Binding a helical face of Bacteriocin-protection protein

This site on Bacteriocin-protection protein poses a problem of mixed chemistry. Exposed leucines share a helix with threonines, a glutamine and positively charged side chains, so a binder has to cover nonpolar surface while accommodating polar groups right beside it. All the structures and binding effects described here are computed predictions rather than measurements.

Target sequence: MLKKGEHIEGIPEELQLLLDQNPTANAFFESLAKSYKQGYCDWVGSAKQEATRTTRAQKALLMLLNNQKTLKT

Starting minibinder, 89 residues: SANDTPAERARRRRVMAAQLAAIKVQLAALKKFMKKHPGSPHLTRAKQPFQVGLNLKTTVEKNVDNPDADEDALVEAVALLKAPTKKVQ

Modelled complex:
């Protein structure tokens, strides 16, 4: 878990891989204000286990395909 | 793993089996939708969640015995996996 005020730098590998494969989701993601992008990246990248990061990236991609700015329903 | 209790392994296997079944239903629905709507933009819109569904299926299969898998995130992702709805004008 990230400490208060701490952020994941860049786009987690697991999320980047999916964005590279999905131009529509990538376009929406890139259109987001920085804080929304950071929310996605923090949630995916803060997981310590690769399996968790992979699952979170897959959920994030589906959220992005549904035009959701945040990970909350 | 040897560190899991038998009850916990059984519980996790039941959750993963349910998710696998749900994924298979949605993949079939997505395939049916793409067959019915072979032209853009409908085909393109369904291909992307179809690919995610294939990835989710692999993730479930790889993690059926992984006590560290994020089951909540997986269940939530599978719930988002749906064929596009038919929109009326």
């Amino acid at each position: 878990m990230l400490k208060k005020g701490e952020h994941i730098e860049g786009i987690p590998e697991e999320l980047q891989l999916l964005l590279d494969q999905n131009p529509t989701a990538n376009a929406f993601f890139e259109s987001l204000a920085k804080s929304y992008k950071q929310g996605y990246c923090d949630w995916v990248g803060s997981a310590k286990q690769e399996a968790t990061r992979t699952t979170r990236a897959q959920k994030a991609l589906l959220m992005l395909l549904n035009n959701q700015k945040t990970l909350k329903t | 793993s040897a560190n899991d209790t038998p009850a916990e392994r059984a519980r996790r296997r039941r959750v993963m089996a349910a998710q696998l079944a749900a994924i298979k239903v949605q993949l079939a629905a997505l395939k049916k939708f793409m067959k019915k709507h072979p032209g853009s933009p409908h085909l393109t819109r369904a291909k992307q969640p179809f690919q995610v569904g294939l990835n989710l299926k692999t993730t479930v299969e790889k993690n059926v015995d992984n006590p560290d898998a994020d089951e909540d995130a997986l269940v939530e992702a599978v719930a988002l996996l749906k064929a596009p709805t038919k929109k009326v004008q």

The binder meets the target with its second and third helices and the loop between them. Helix 2 runs past target Gln58, Leu61, Leu62 and Leu65, the loop lies by target Thr52 and Arg56, and helix 3 faces target Trp43 and Lys59. Each design is made from the current lead, the best so far, and compared with it. All mutations are in the binder.

T59I, in helix 2, ranks higher than the start and becomes the current lead. The threonine's hydrogen bond to target Gln58 gives way to isoleucine packing against target Thr54. Binder Asn55 also loses its hydrogen bond to that glutamine and, along with binder Val52, packs against it instead. Nonpolar contact seems worth more here than the bonds it replaces.

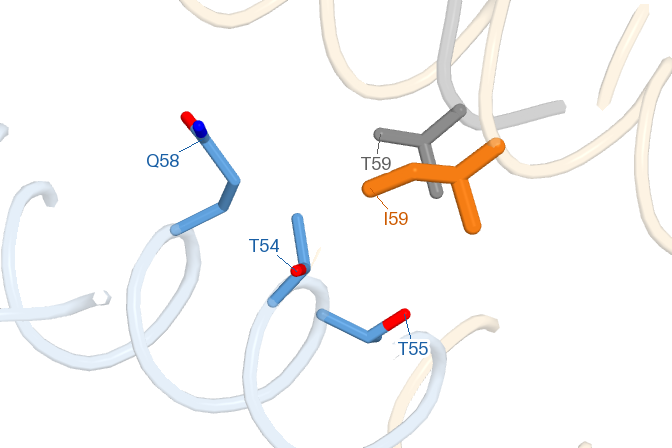
T59I near target Thr54, Thr55 and Gln58, with the old side chain gray, the new one orange and target residues blue. These views use one predicted model apiece and draw its polar contacts as dashes; the text counts only contacts that most of the models share.

N55D, one turn back along helix 2, ranks far lower. The asparagine rests against target Gln58, but with aspartate the binder cannot be placed reliably. The mutation adds a negative charge with little change in shape, and there are no trustworthy contacts to explain the drop.

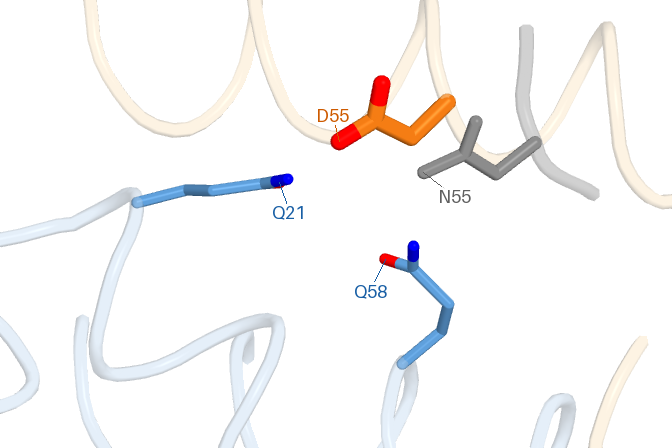
N55D with target Gln21 and Gln58.

With N55E at the same position, the design ranks lower. Glutamate lies against target Gln58 just as asparagine does, so the contacts give no clear reason. Partly burying an unpaired charge may carry a cost in this lead.

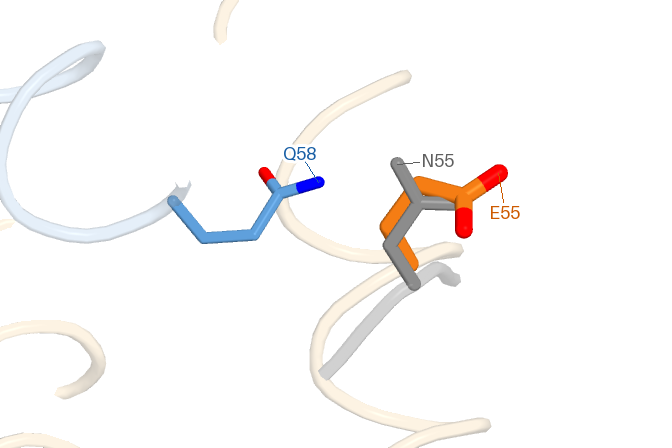
N55E beside target Gln58.

L81Q, in helix 3, ranks lower. The leucine only grazes target Leu62, whereas glutamine packs against it, and contact with target Gln58 shifts from binder Val52 to Ile59. A polar amide is probably a poor partner for a leucine, even when it sits closer.

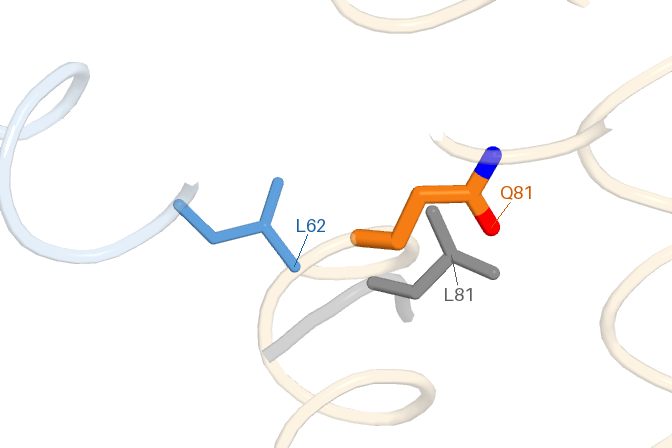
L81Q beside target Leu62.

P49L, in helix 2, ranks higher and is carried forward. Proline has no consistent contact with the target, and leucine only brushes target Leu62. Elsewhere, binder Arg45 now packs against target Leu65 and hydrogen-bonds to its backbone, and binder Ile59 reaches target Thr55, although binder Val52 leaves target Gln58. Since proline lacks a backbone NH, replacing it may let the helix form and sit more regularly.

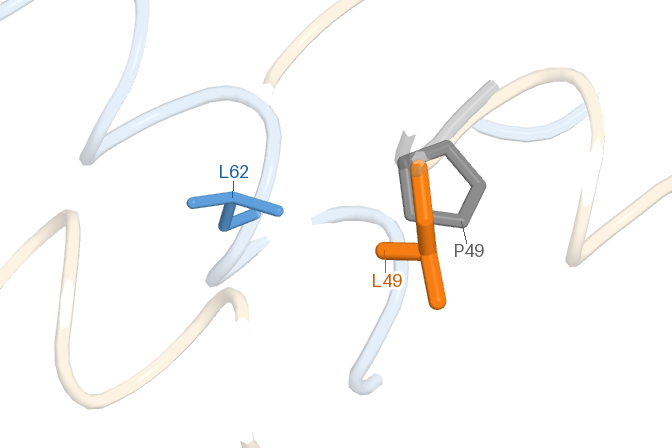
P49L near target Leu62.

Together, E76Q and A77S in helix 3 rank lower. Both positions still touch target Lys59, but the glutamate's salt bridge to it becomes a neutral hydrogen bond. Losing the charge pair is a plausible cause, as is serine's weaker preference for helices, and this design cannot separate them.

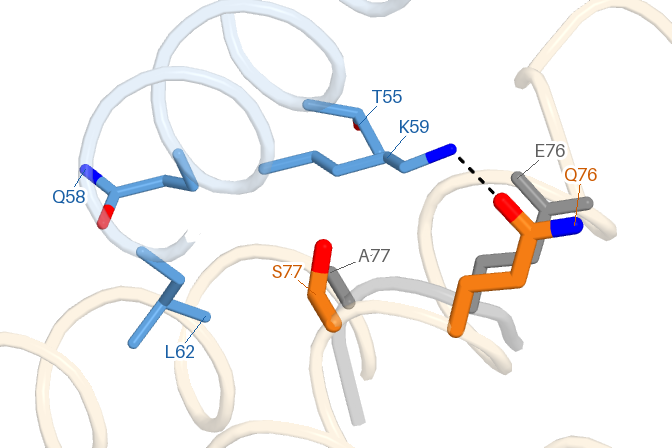
E76Q and A77S with target Thr55, Gln58, Lys59 and Leu62.

V52F, in the middle of helix 2, ranks far lower. Valine sits against target Leu62, while the phenylalanine variant has no dependable binding arrangement. The ring may simply be too large for the space between the helices.

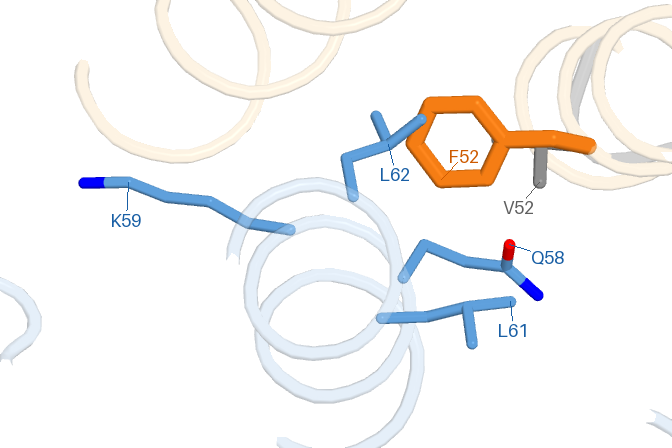
V52F laid onto the earlier design's pose, with target Gln58, Lys59, Leu61 and Leu62.

Pairing I59L in helix 2 with A73G in helix 3 gives a design that ranks lower. Leucine keeps the contacts with target Thr54 and Thr55, but glycine loses alanine's contact with target Trp43 and only skims the surface nearby. The salt bridge from binder Asp70 to target Arg56 is among several other losses. Glycine's flexibility or leucine's different branching could be responsible.

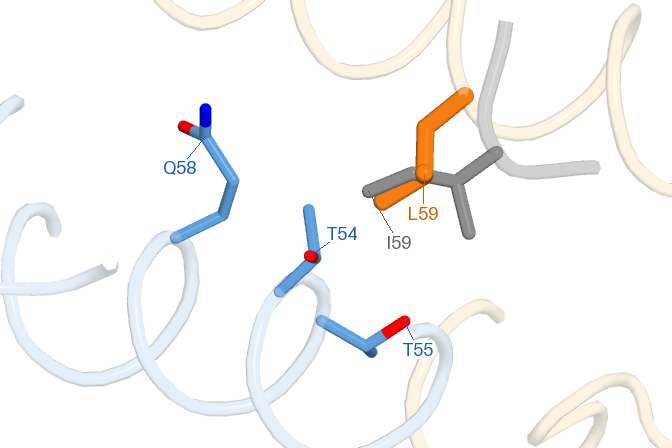
I59L with target Thr54, Thr55 and Gln58.

Q48Y, in helix 2, ranks lower. Tyrosine keeps glutamine's contact with target Leu65 and adds target Asn22 and Thr24. The wider contact does not explain the result, though the ring may screen those polar groups from water without satisfying them.

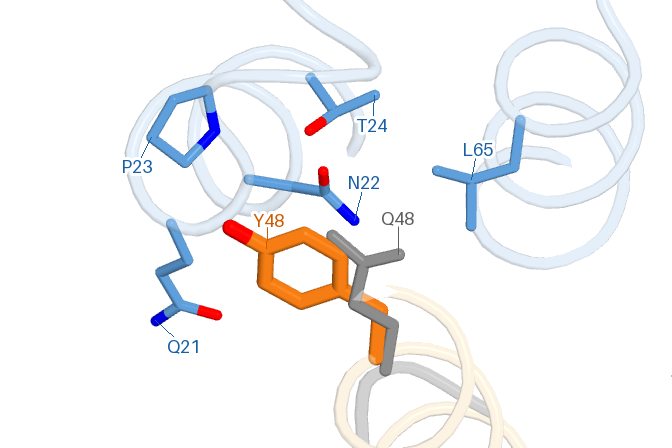
Q48Y near target Asn22, Thr24 and Leu65.

V52I in helix 2, combined with A69S in the loop, ranks higher, and both enter the current lead. Isoleucine spans target Leu61 and Leu62, where valine in the preceding lead reaches only Leu62. Serine, like alanine, scarcely meets target Thr52, and binder Asp68 stops packing against target Gln49. A fuller fit against the leucines is the likelier explanation, but neither mutation is tested alone.

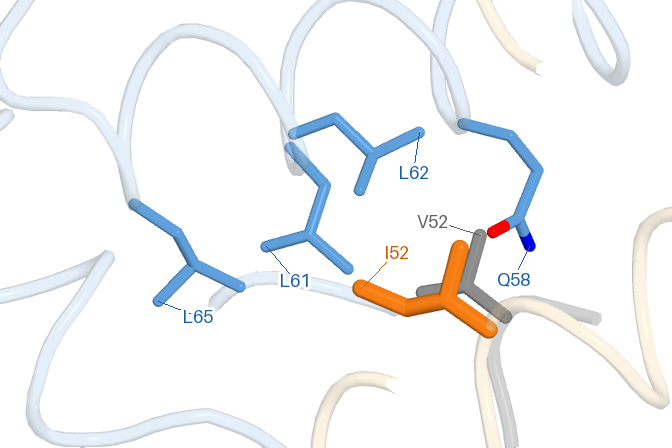
V52I with target Gln58, Leu61, Leu62 and Leu65.

Made in this new lead, N55D ranks about the same and is not kept. Aspartate hydrogen-bonds to target Gln58 where asparagine packs against it, and binder Asp70 loses its packing with target Thr52. Given its earlier steep drop, the effect of this mutation appears to depend on the surrounding sequence.

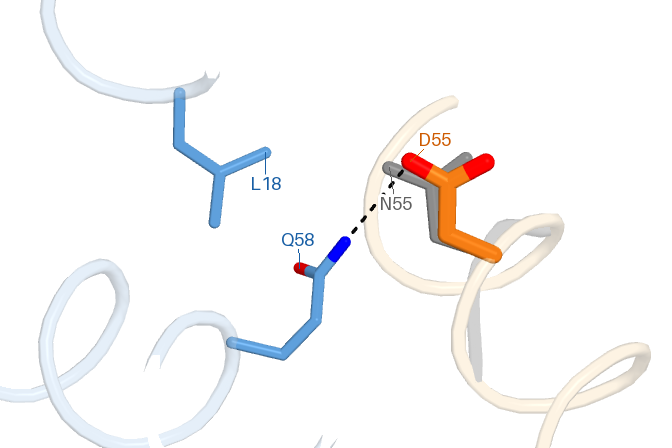
N55D with target Leu18 and Gln58.

The helix 3 pair L74F and E76R ranks lower. Phenylalanine retains leucine's contact with target Thr55, and binder Leu80 picks up target Met63. Arginine, however, puts a positive charge beside target Lys59, where glutamate forms a salt bridge. Repulsion is a reasonable inference, although the larger ring may contribute.

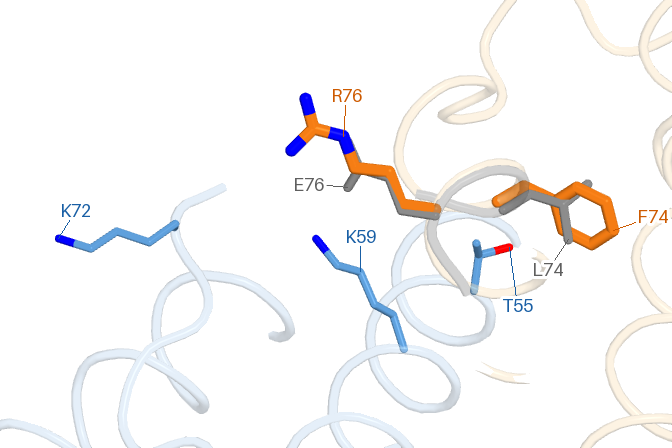
L74F and E76R with target Thr55, Lys59 and Lys72.

D70Y in the loop with A73L in helix 3 ranks far lower. Aspartate packs against target Thr52 and pairs with target Arg56, whereas tyrosine makes only glancing contacts. Leucine keeps alanine's contact with target Trp43 and extends to target Thr55, Arg56 and Lys59. The lost salt bridge, crowding by the leucine, or both may account for the fall.

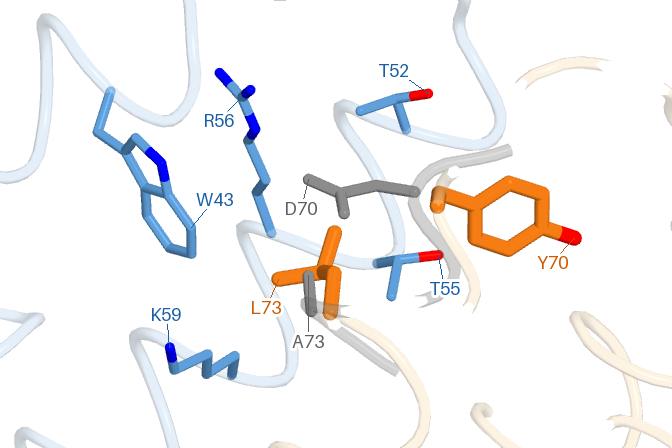
D70Y and A73L with target Trp43, Thr52, Thr55, Arg56 and Lys59.

A73H on its own ranks lower. Histidine preserves the contact with target Trp43 and adds packing and a hydrogen bond to target Lys59. As these additions bring no benefit, helix 3 may approach too closely here to hold a ring comfortably.

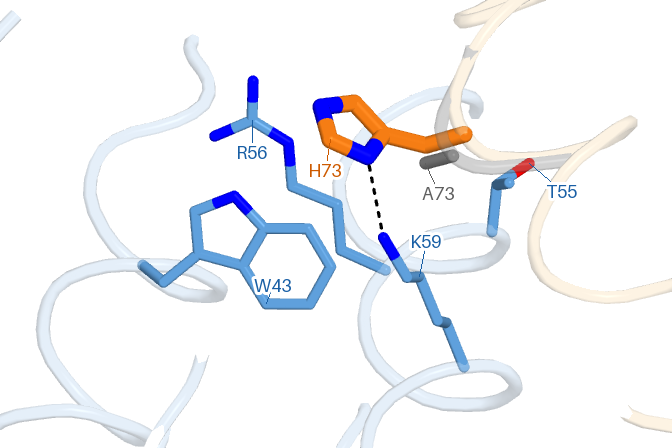
A73H among target Trp43, Thr55, Arg56 and Lys59.

In the loop, S69L ranks higher and joins the current lead. Serine hardly reaches target Thr52, while leucine settles against target Ala51, and binder Asp70 gains a backbone hydrogen bond to target Thr52. Better seating of the loop apparently outweighs two hydrogen bonds lost at the other end, from binder Arg45 to target Leu65 and from binder Gln48 to target Thr24.

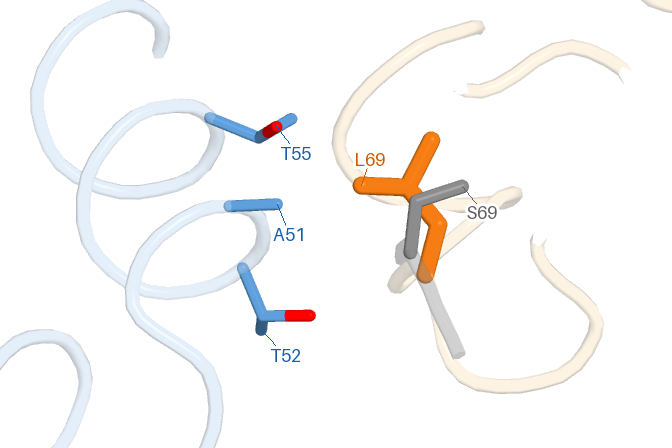
S69L near target Ala51, Thr52 and Thr55.

A design carrying I52A in helix 2 and A77L in helix 3 ranks far lower. In the lead, the isoleucine covers target Leu61 and Leu62 and the alanine meets target Lys59; the variant yields no reliable complex. It may leave a hollow under one helix and crowd the other, but the effects cannot be told apart.

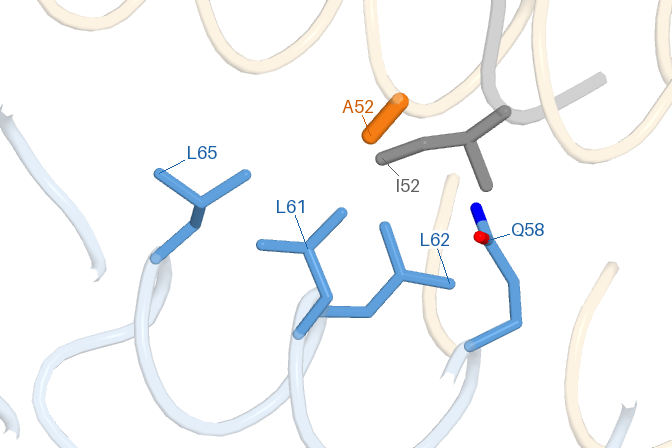
I52A with target Gln58, Leu61, Leu62 and Leu65.

The single mutation I52H ranks lower. Histidine still touches target Leu61 and Leu62 and adds a hydrogen bond to target Gln58, while binder Arg45 and Leu80 also gain contacts. A flat, polar ring probably matches the leucine surface less well than isoleucine does.

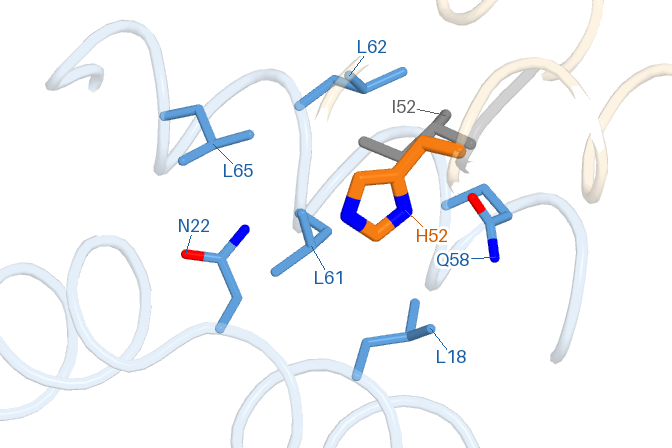
I52H near target Gln58, Leu61, Leu62 and Leu65.

L49Y, in helix 2, leaves the ranking essentially unchanged, so leucine stays. In place of a light touch on target Leu62, tyrosine packs against target Leu62 and Leu65 and hydrogen-bonds to target Asn66. Binder Arg45 also regains its bond to the target backbone. That all this adds so little supports the idea that the earlier gain here comes from removing proline.

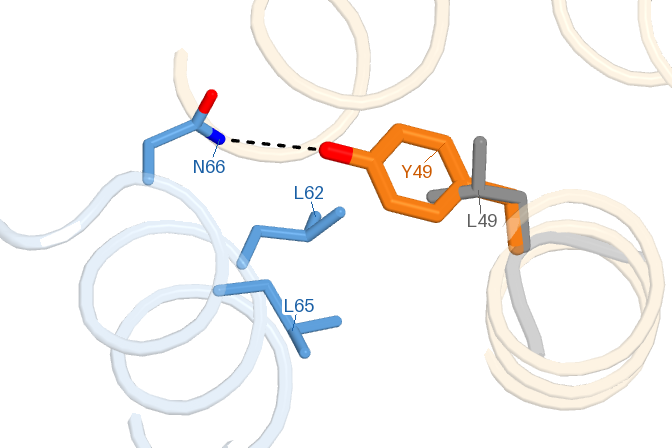
L49Y with target Leu62, Leu65 and Asn66.

I59T, which restores the starting residue in helix 2, ranks far lower. Binder Thr59 and Asn55 recover their hydrogen bonds to target Gln58, but isoleucine's packing against target Thr54 and Thr55 disappears, as do loop hydrogen bonds to target Gln49 and Thr52. The two side chains branch alike, so isoleucine's greater nonpolar reach probably matters, perhaps also by positioning the loop.

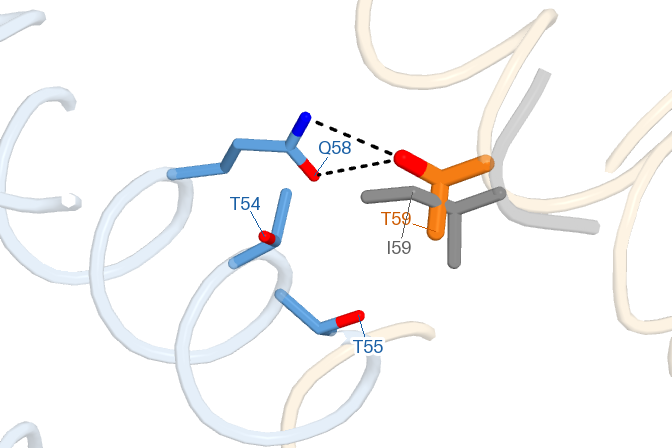
I59T with target Thr54, Thr55 and Gln58.

The best design overall is the lead obtained with S69L. It differs from the start by P49L, V52I, T59I and A69L, ranks far higher, and has a confidently predicted interface.

Final sequence: SANDTPAERARRRRVMAAQLAAIKVQLAALKKFMKKHPGSPHLTRAKQLFQIGLNLKTIVEKNVDNPDLDEDALVEAVALLKAPTKKVQ

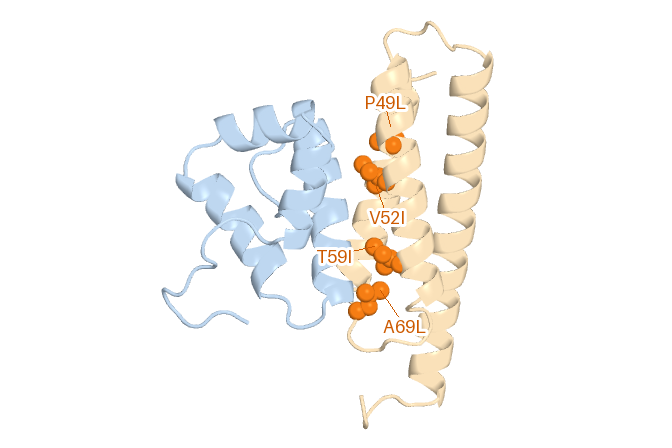
The final complex, with the target pale blue, the binder pale orange and side chains that differ from the start as orange spheres.

Against this target, the predictions favor medium-sized aliphatic side chains at the center of helix 2: binder Ile52 on target Leu61 and Leu62, and binder Ile59 on target Thr54 and Thr55. Between them, binder Asn55 and Leu56 lie against target Gln58. Binder position 49 accepts leucine or tyrosine, and nearby binder Arg45 and Gln48 meet target Leu65 and Asn22, respectively. In the loop, a nonpolar residue at binder position 69 is favored for reaching target Ala51.

Along the charged flank, the favored designs keep binder Asp70 paired with target Arg56 and binder Glu76 with target Lys59, though both acids are changed only alongside other mutations. They also keep small residues where helix 3 comes close, binder Ala73 at target Trp43 and binder Ala77 at target Lys59, with binder Leu74 and Leu80 packing alongside.

In the binder, the predictions argue against proline at 49, rings at 48, 52 or 73, threonine at 59, glutamine at 81, and giving up either salt bridge. An acid at 55 is neutral at best. Extra contacts and hydrogen bonds are not enough to improve predicted binding, which seems to depend more on matching each side chain's size and polarity to the surface it faces.